How does a small helical protein grip a surface that is partly greasy and partly charged? That is the problem posed by this site on a DUF1320 domain-containing protein from an Ignavibacteria bacterium. A loop rich in leucine, isoleucine and proline offers nonpolar side chains and exposed backbone, while the helix beside it carries lysines and other polar groups.

Target sequence: MYSSREDFDKVINNDDLAALTGEQGDESLFAAIESADSIIDGYLSSVCTVLPLVNVPPVIRQLSIDIGLYNLHTRVQFKDIPEWVSKKYDNAIKMLRSISKGELILPGIIPEERLSKIIIGSDEKRTFK

Starting binder, 86 residues: SERERRRVLRRYRRYRRLLRRLIREYEEEEEEEEDEDEEEEYENAEMLLTAANLTIDYFEETNESPEVMARYLRQFERFYRRLLGR

This is the structural model for those sequences.
């Protein structure tokens, strides 16, 4: 899993988390995170050869939290999803799409060897004297 | 060198400030009809701001070389121009 219960404790208070998870408790949270991580892996599959990630970059942990929190809220049929939760979800998916296309390159996701071949070779030929 | 690292970080922080200003200007618009291009531009700016923040945090927590940091910055700048037309 790319995020943990401890990560969620930092972004949502215990009473609200308990309301979202219900009687299943942490089982519901872990299911939401697992679903979030599956979505992330789907997008990363075009740019990463080794999935799931063993060393989770902070950006991936944050995306897992944002998507997982949204997934928790969609489980509760009598509660509207707060706009800030929905906005974080939309932002996360847009970022994942850009990463999947190779248009957004963030440190810690793409191996440095691959980055060097794509960027340094082209850039040095054009920009260095 | 540490000076070169600070130079790259200053460039990222400048983009962060520009993006924050752009987002604030969009959010200050009231009761106006927004076309799809304006809404998309706002969403792109929020995504770019997130990317800049996470990149700054990553570089401040690691000892990445200034050469590698500059490569990420150039890619970020290319993406920024593609999305916002600057």
């Amino acid at each position: 899993m790319y995020s943990s219960r401890e990560d969620f404790d930092k972004v949502i208070n215990n009473d609200d988390l308990a309301a979202l998870t219900g009687e299943q408790g942490d089982e519901s949270l872990f299911a939401a995170i697992e679903s979030a991580d599956s979505i992330i892996d789907g997008y990363l599959s075009s740019v990463c050869t080794v999935l799931p990630l063993v060393n989770v970059p902070p950006v991936i942990r944050q995306l897992s939290i944002d998507i997982g929190l949204y997934n928790l809220h969609t489980r509760v049929q009598f509660k509207d999803i707060p706009e800030w939760v929905s906005k974080k979800y939309d932002n996360a998916i847009k970022m994942l799409r850009s990463i999947s296309k190779g248009e957004l390159i963030l440190p810690g996701i793409i191996p440095e060897e691959r980055l060097s071949k794509i960027i340094i070779g082209s850039d040095e030929k054009r920009t260095f004297k | 060198s540490e000076r070169e690292r600070r130079r790259v970080l200053r460039r990222y922080r400048r983009y962060r400030r520009l993006l924050r200003r752009l987002i604030r200007e969009y959010e200050e618009e009231e009761e106006e009809e927004e076309d799809e291009d304006e809404e998309e531009e706002y969403e792109n700016a929020e995504m770019l701001l997130t990317a800049a923040n996470l990149t700054i945090d990553y570089f401040e927590e690691t000892n990445e070389s200034p050469e590698v940091m500059a490569r990420y910055l150039r890619q970020f700048e290319r993406f920024y121009r593609r999305l916002l037309g600057r």

Nothing here is measured: all structures and outcomes are computed predictions. The binder meets the target mainly through its second and third helices. Each round mutates the baseline, the best design so far, and is compared with it.

Round 1. Is F79L a better binder, a worse binder, or equivalent?

Prediction: A worse binder. On the binder's third helix, Phe79 rests against the target's Ser98, Glu103 and Leu104. Leucine no longer reaches Ser98, and the binder's Arg71 newly touches target Leu115. The broader ring probably covers this patch better, and the baseline keeps it.

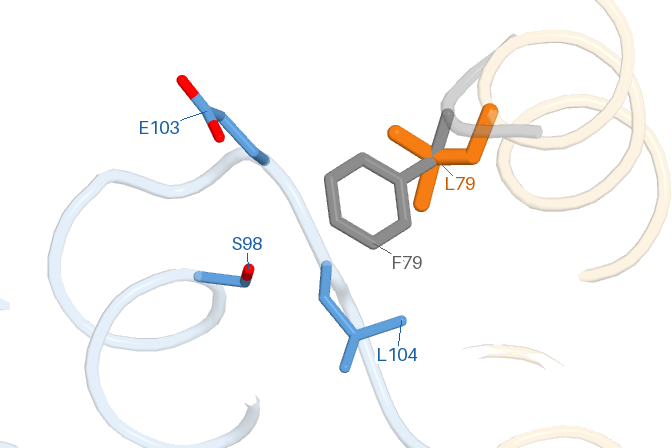
F79L beside target Ser98, Glu103 and Leu104, with the old side chain gray, the new one orange and target residues blue. Each close-up shows one of several predicted models, with close polar atoms joined by dashes; only those that persist from model to model count as bonds in the text.

Round 2. Which word fits binding by V68H: stronger or weaker?

Prediction: Neither; about equal. Val68, on the third helix, has no consistent partner, and histidine only grazes the target's Leu115 and Ser116. Elsewhere, binder Tyr42 gains a hydrogen bond to target Lys87, without evident benefit. Valine stays.

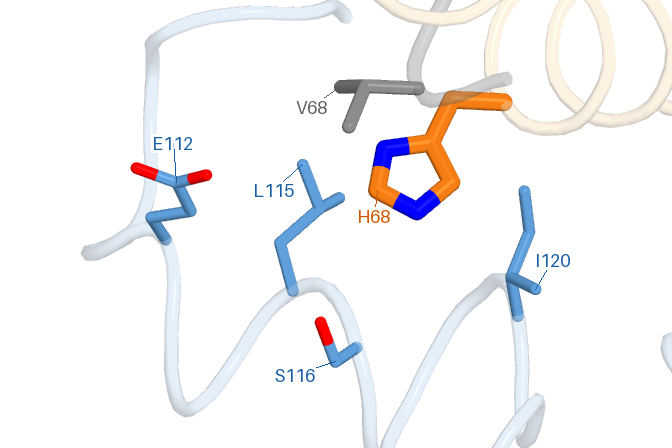
V68H with target Glu112, Leu115, Ser116 and Ile120.

Round 3. Would E46T/F59I bind any differently from the baseline?

Prediction: Yes, far more weakly. Both mutations lie on the second helix. Position 46 only brushes the target's Asn91, before and after. Phe59 leans on target Pro107, whereas isoleucine loses that contact, and neighboring Tyr58 lets go of target Gly108. New contacts from the binder's Tyr42 and Arg71 do not compensate. Poorer loop coverage is a plausible cause, but neither mutation is tested alone. Both are dropped.

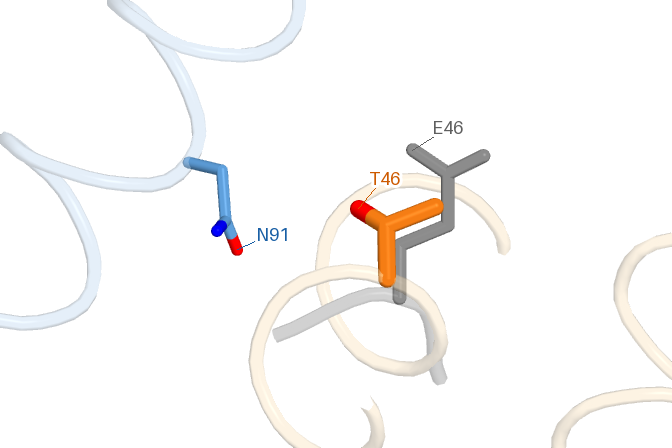
E46T beside target Asn91.

Round 4. Is N44D likely to gain or lose affinity?

Prediction: Likely to gain. Asn44, on the second helix, hydrogen-bonds to the target's Lys94. Aspartate lies against the same lysine and forms a salt bridge. The side chains are nearly the same size, so the added negative charge probably explains the gain. N44D enters the baseline.

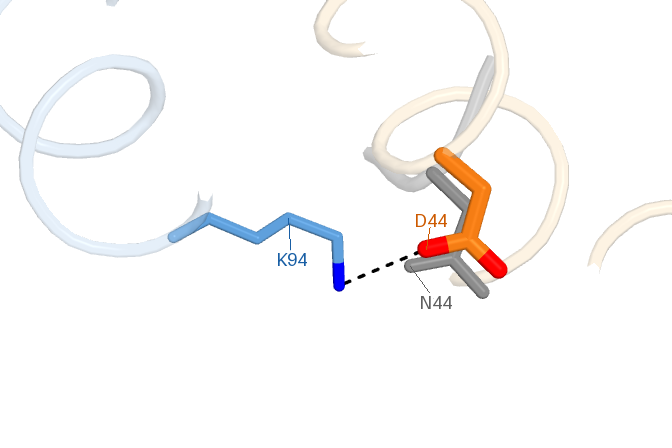
N44D beside target Lys94.

Round 5. How does T50I rate: better, worse, or equivalent?

Prediction: A far worse binder. Thr50, midway along the second helix, touches the target's Met95 and hydrogen-bonds to its Asn91. Isoleucine keeps Met95 and reaches target Val59 but cannot make that bond. The binder also loses the bond from its Met47 backbone to Asn91, and Tyr58's contact with target Gly108. Extra bulk in place of a hydroxyl seems to unsettle the fit. Threonine stays.

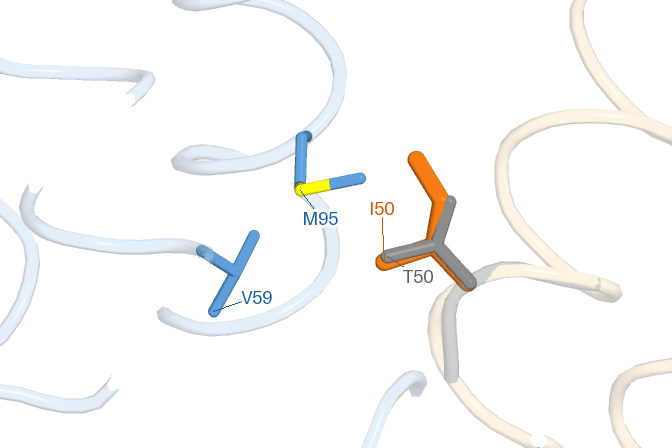
T50I with target Val59 and Met95, the old binder overlaid on the new pose.

Round 6. Stronger or weaker binding for Y58V?

Prediction: Weaker. Tyr58, late in the second helix, covers the target's Pro107 and Gly108. Valine touches target Pro58 and Pro107 but misses the glycine. A flat ring likely fits this stretch of loop better than a short, branched side chain. Tyrosine is retained.

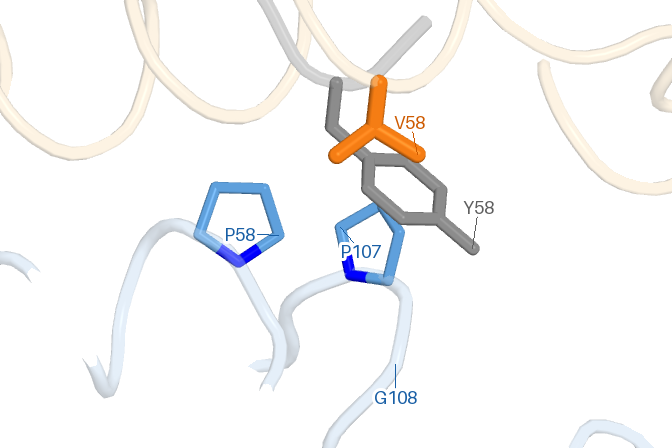
Y58V with target Pro58, Pro107 and Gly108.

Round 7. Would Q75N change how well the binder holds the target?

Prediction: Yes, it binds more strongly. Gln75, on the third helix, lies against the target's Ile105 and Ile119. Asparagine touches target Leu104 and Ile105 and hydrogen-bonds to the backbone of Glu103 and Ile105. The shorter side chain apparently places its amide where the loop can use it, outweighing the loss of Ile119 and of binder Ala51's contact with Leu104. Q75N is carried forward.

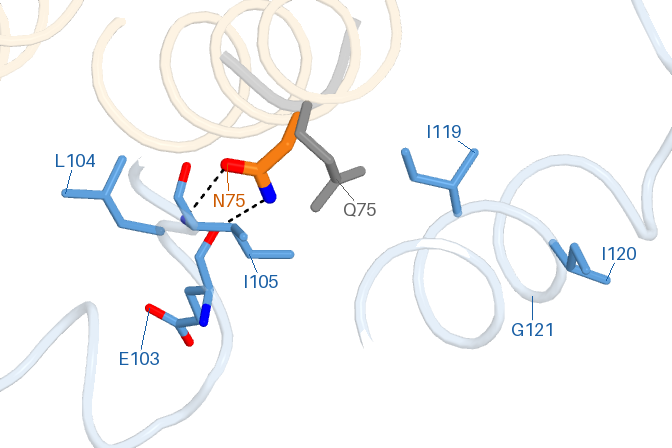
Q75N with target Glu103, Leu104, Ile105 and Ile119 to Gly121.

Round 8. Should L54Y/F79L gain or lose affinity?

Prediction: It should gain. Leu54, on the second helix, touches the target's Val59 and Gln62. Tyrosine spans target Pro57, Val59, Leu106 and Pro107 and hydrogen-bonds to the Pro107 backbone. Leu79 again gives up target Ser98, but the binder shifts and its Met47 now reaches Ser98 and Leu104. The shift also brings binder Glu43 near the like-charged target Asp90 and costs contacts with target Pro58 and Glu103.

The earlier result for F79L points toward the tyrosine as the source of the gain, but the baseline has changed and L54Y is never tested alone. Both mutations are kept.

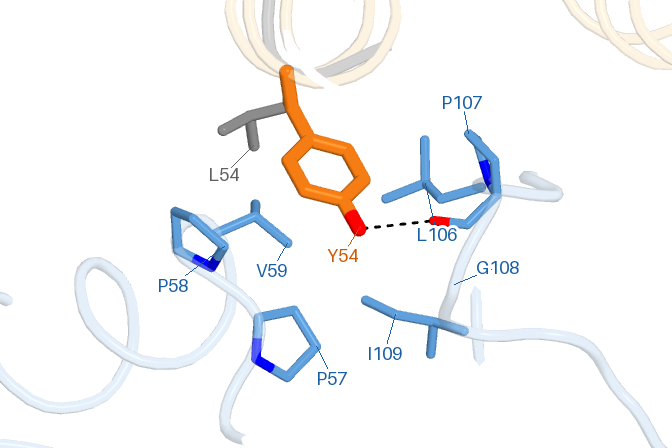
L54Y with target Pro57 to Val59 and Leu106 to Ile109, the old binder overlaid on the new pose.

Round 9. Is E30L better, worse, or equivalent as a binder?

Prediction: Equivalent. Position 30 is on the first helix, away from the interface, and neither glutamate nor leucine engages the target. The baseline stands.

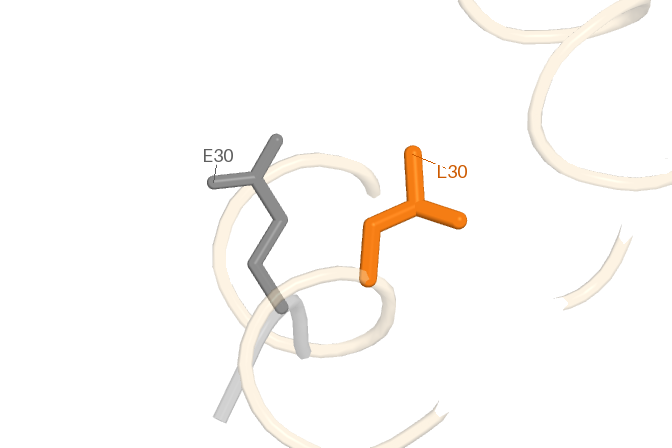
E30L, the old binder overlaid on the new pose, with no target residue near enough to draw.

Round 10. Is binding stronger or weaker with Y42E?

Prediction: Neither; about equal. Tyr42, early in the second helix, lies along the target's Lys87 and hydrogen-bonds to it. Glutamate substitutes a salt bridge, apparently an even trade. Tyrosine stays.

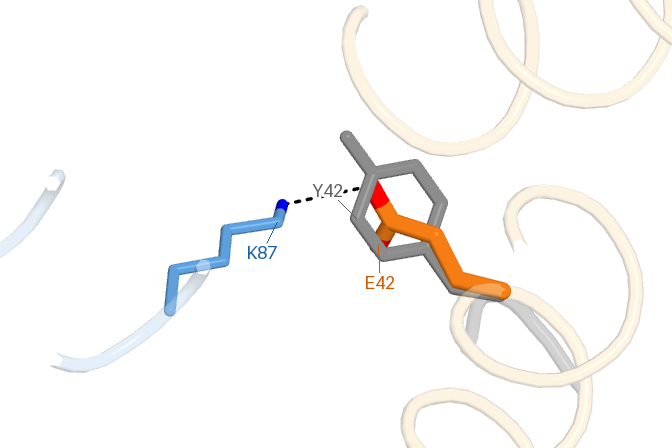
Y42E beside target Lys87, the old binder overlaid on the new pose.

Round 11. Does V68E bind any differently from the baseline?

Prediction: No, essentially no differently. Where valine has no lasting contact, glutamate comes near the target's Glu112. Like charges repel, but water may screen them at this edge of the site. The mutation is not kept.

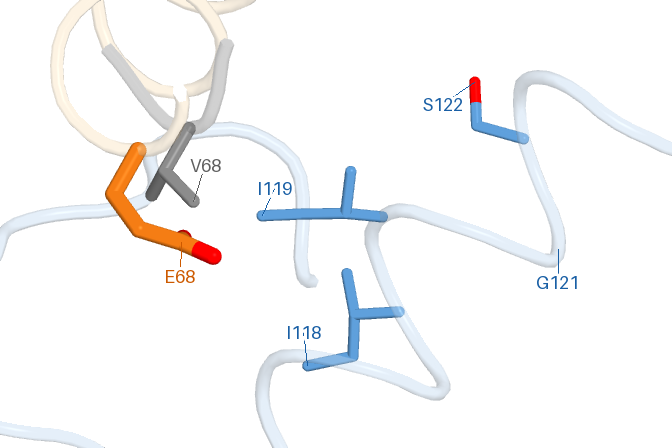
V68E with target Ile118, Ile119, Gly121 and Ser122.

Round 12. Is affinity likely to rise or fall with N53D?

Prediction: Likely neither. Although it sits on the second helix, position 53 has no regular partner as asparagine or aspartate. The swap that helped at position 44 finds no lysine to pair with here, and is set aside.

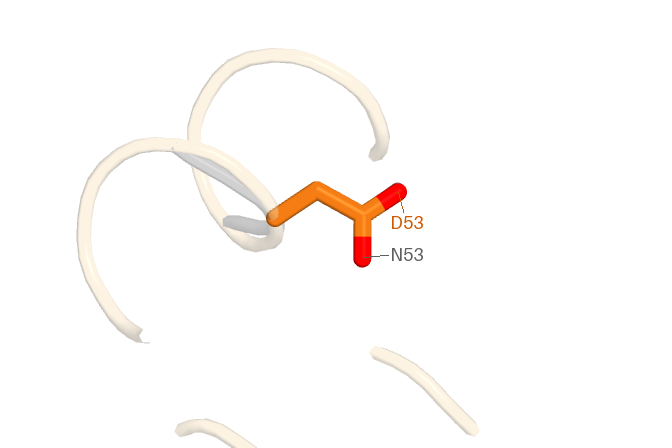
N53D, the old binder overlaid on the new pose, with no target residue within drawing range.

Round 13. Does Y42V/A51I make a better, worse, or equivalent binder?

Prediction: A far worse one. Valine at 42 loses the target's Lys87. In the middle of the second helix, Ala51 touches target Leu104, and isoleucine adds Leu106. Yet binder Met47 leaves target Ser98 and binder Glu43 withdraws from target Lys94 and Asp90, while binder Arg82 regains contact with target Glu103. Isoleucine may wedge the helix away, though the two mutations' effects cannot be separated. Neither is kept.

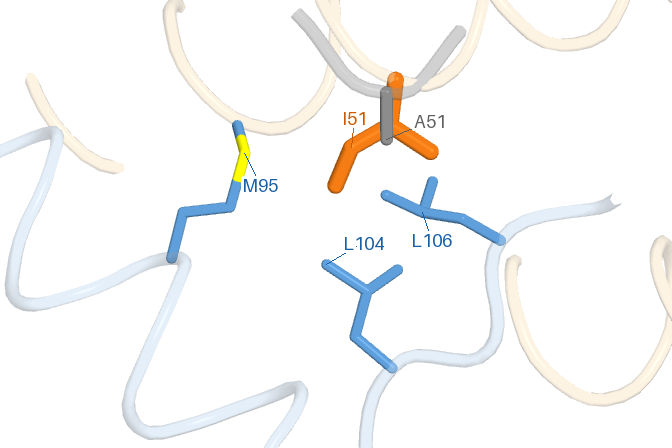
A51I with target Met95, Leu104 and Leu106.

Round 14. Which describes binding by E46N: stronger or weaker?

Prediction: Neither; about equal. In this baseline, Glu46 forms a salt bridge with the target's Lys87. Asparagine merely skims target Asn91, and binder Tyr42 loses Lys87 too. That lysine thus seems dispensable, which adds to the suspicion of Ile51 in the previous round. Glutamate stays.

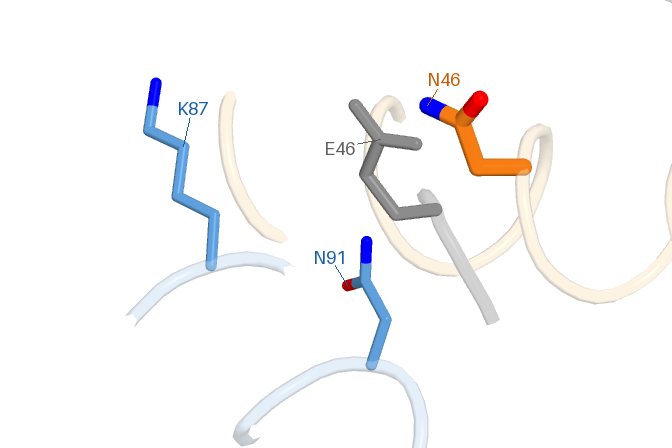
E46N with target Lys87 and Asn91.

Round 15. Would E46N/V68E together alter binding?

Prediction: No, essentially not. The binder again loses its contacts with target Lys87 from positions 42 and 46, and Glu68 finds no steady partner. The pair is as neutral as each mutation alone, and the baseline holds.

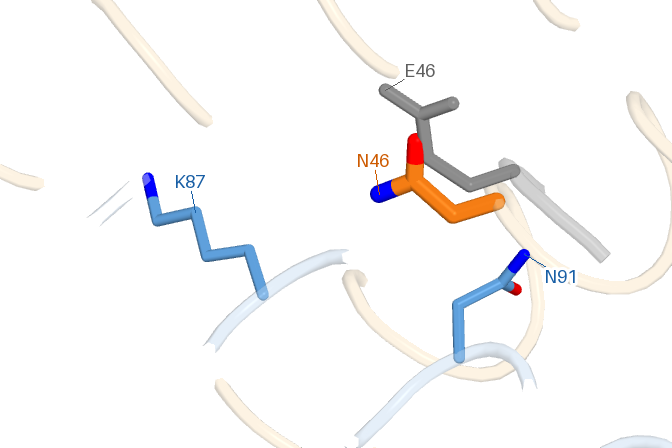
E46N, from the double mutant, with target Lys87 and Asn91.

Round 16. Is R71A likely to gain or lose affinity?

Prediction: Likely neither; affinity probably holds. Arg71, on the third helix, rests on the target's Ile118 and hydrogen-bonds to its backbone. Alanine only brushes target Ile119. The contacts do not explain why this loss costs so little. Arginine remains.

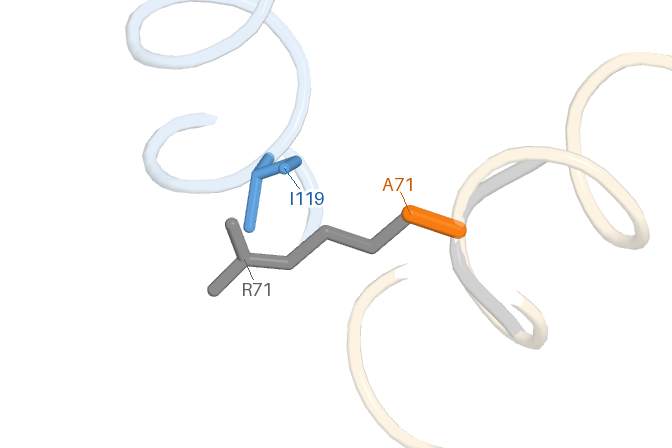
R71A beside target Ile119, the old binder overlaid on the new pose.

Round 17. Is T55S/R86Q a better binder, a worse one, or equivalent?

Prediction: Equivalent. On the second helix, serine touches the target's Pro107 as threonine does, so the methyl group appears unnecessary. Position 86, the binder's last residue, has no stable contact either way. Neither mutation is adopted.

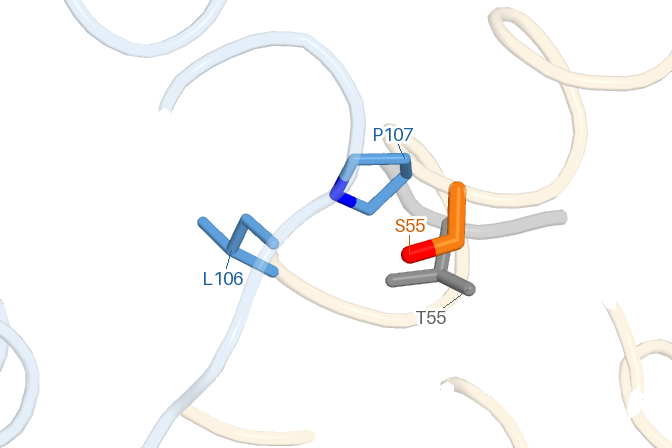
T55S with target Leu106 and Pro107.

Round 18. Stronger or weaker binding for E43Q/V68E?

Prediction: Neither; about equal. Glu43, on the second helix, lies against the target's Lys94 and near its Asp90. Glutamine keeps the lysine contact and removes the like-charge pairing, while position 68 remains unengaged. Any repulsion from Asp90 is probably mild. The baseline is unchanged.

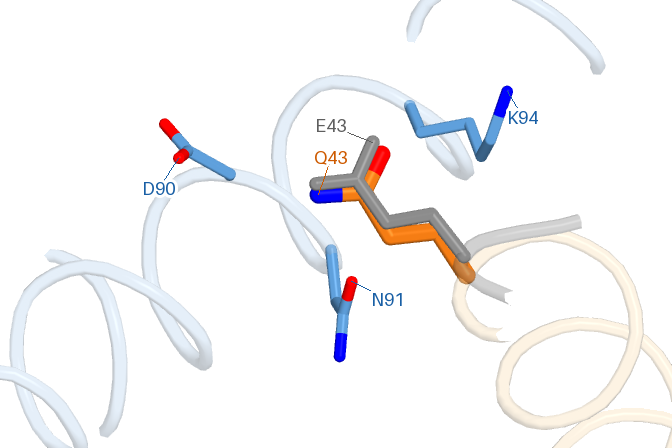
E43Q with target Asp90, Asn91 and Lys94.

Which design comes out best overall?

Prediction: N44D/L54Y/Q75N/F79L, from round 8. It is expected to bind far better than the starting design, and its interface is modelled with confidence.

Final binder: SERERRRVLRRYRRYRRLLRRLIREYEEEEEEEEDEDEEEEYEDAEMLLTAANYTIDYFEETNESPEVMARYLRNFERLYRRLLGR

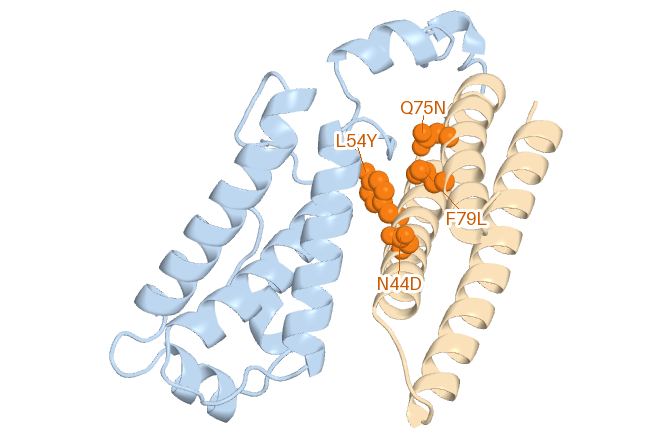
The final complex, with the target pale blue, the binder pale orange and the side chains that differ from the start as orange spheres.

What does this target want from a binder?

The predictions favor close coverage of the target loop from Glu103 to Gly108. Binder Tyr54, Tyr58 and Phe59 gather aromatic rings around target Pro107, joined by Tyr72, which is never varied. Hydrogen bonds to the loop's backbone come from Tyr54 and from position 75, where the short amide of asparagine is preferred to glutamine. Position 79 supplies a nonpolar side chain against target Leu104, though leucine there appears in an improved design only alongside Tyr54.

On the target's helix, the predictions favor aspartate at binder position 44, facing Lys94, with binder Met47 and Thr50 against target Met95. Thr50 no longer bonds to target Asn91 in the final model, so its modest size may matter as much as its hydroxyl. Contacts with target Lys87 and Ile118 appear optional, and the mutations tried at binder positions 30, 43, 53, 55, 68 and 86 change little.

The predictions argue against isoleucine at binder position 50 and valine at 58. Less certainly, because each is seen only in a double mutant, they also disfavor enlarging Ala51 or removing the ring of Phe59.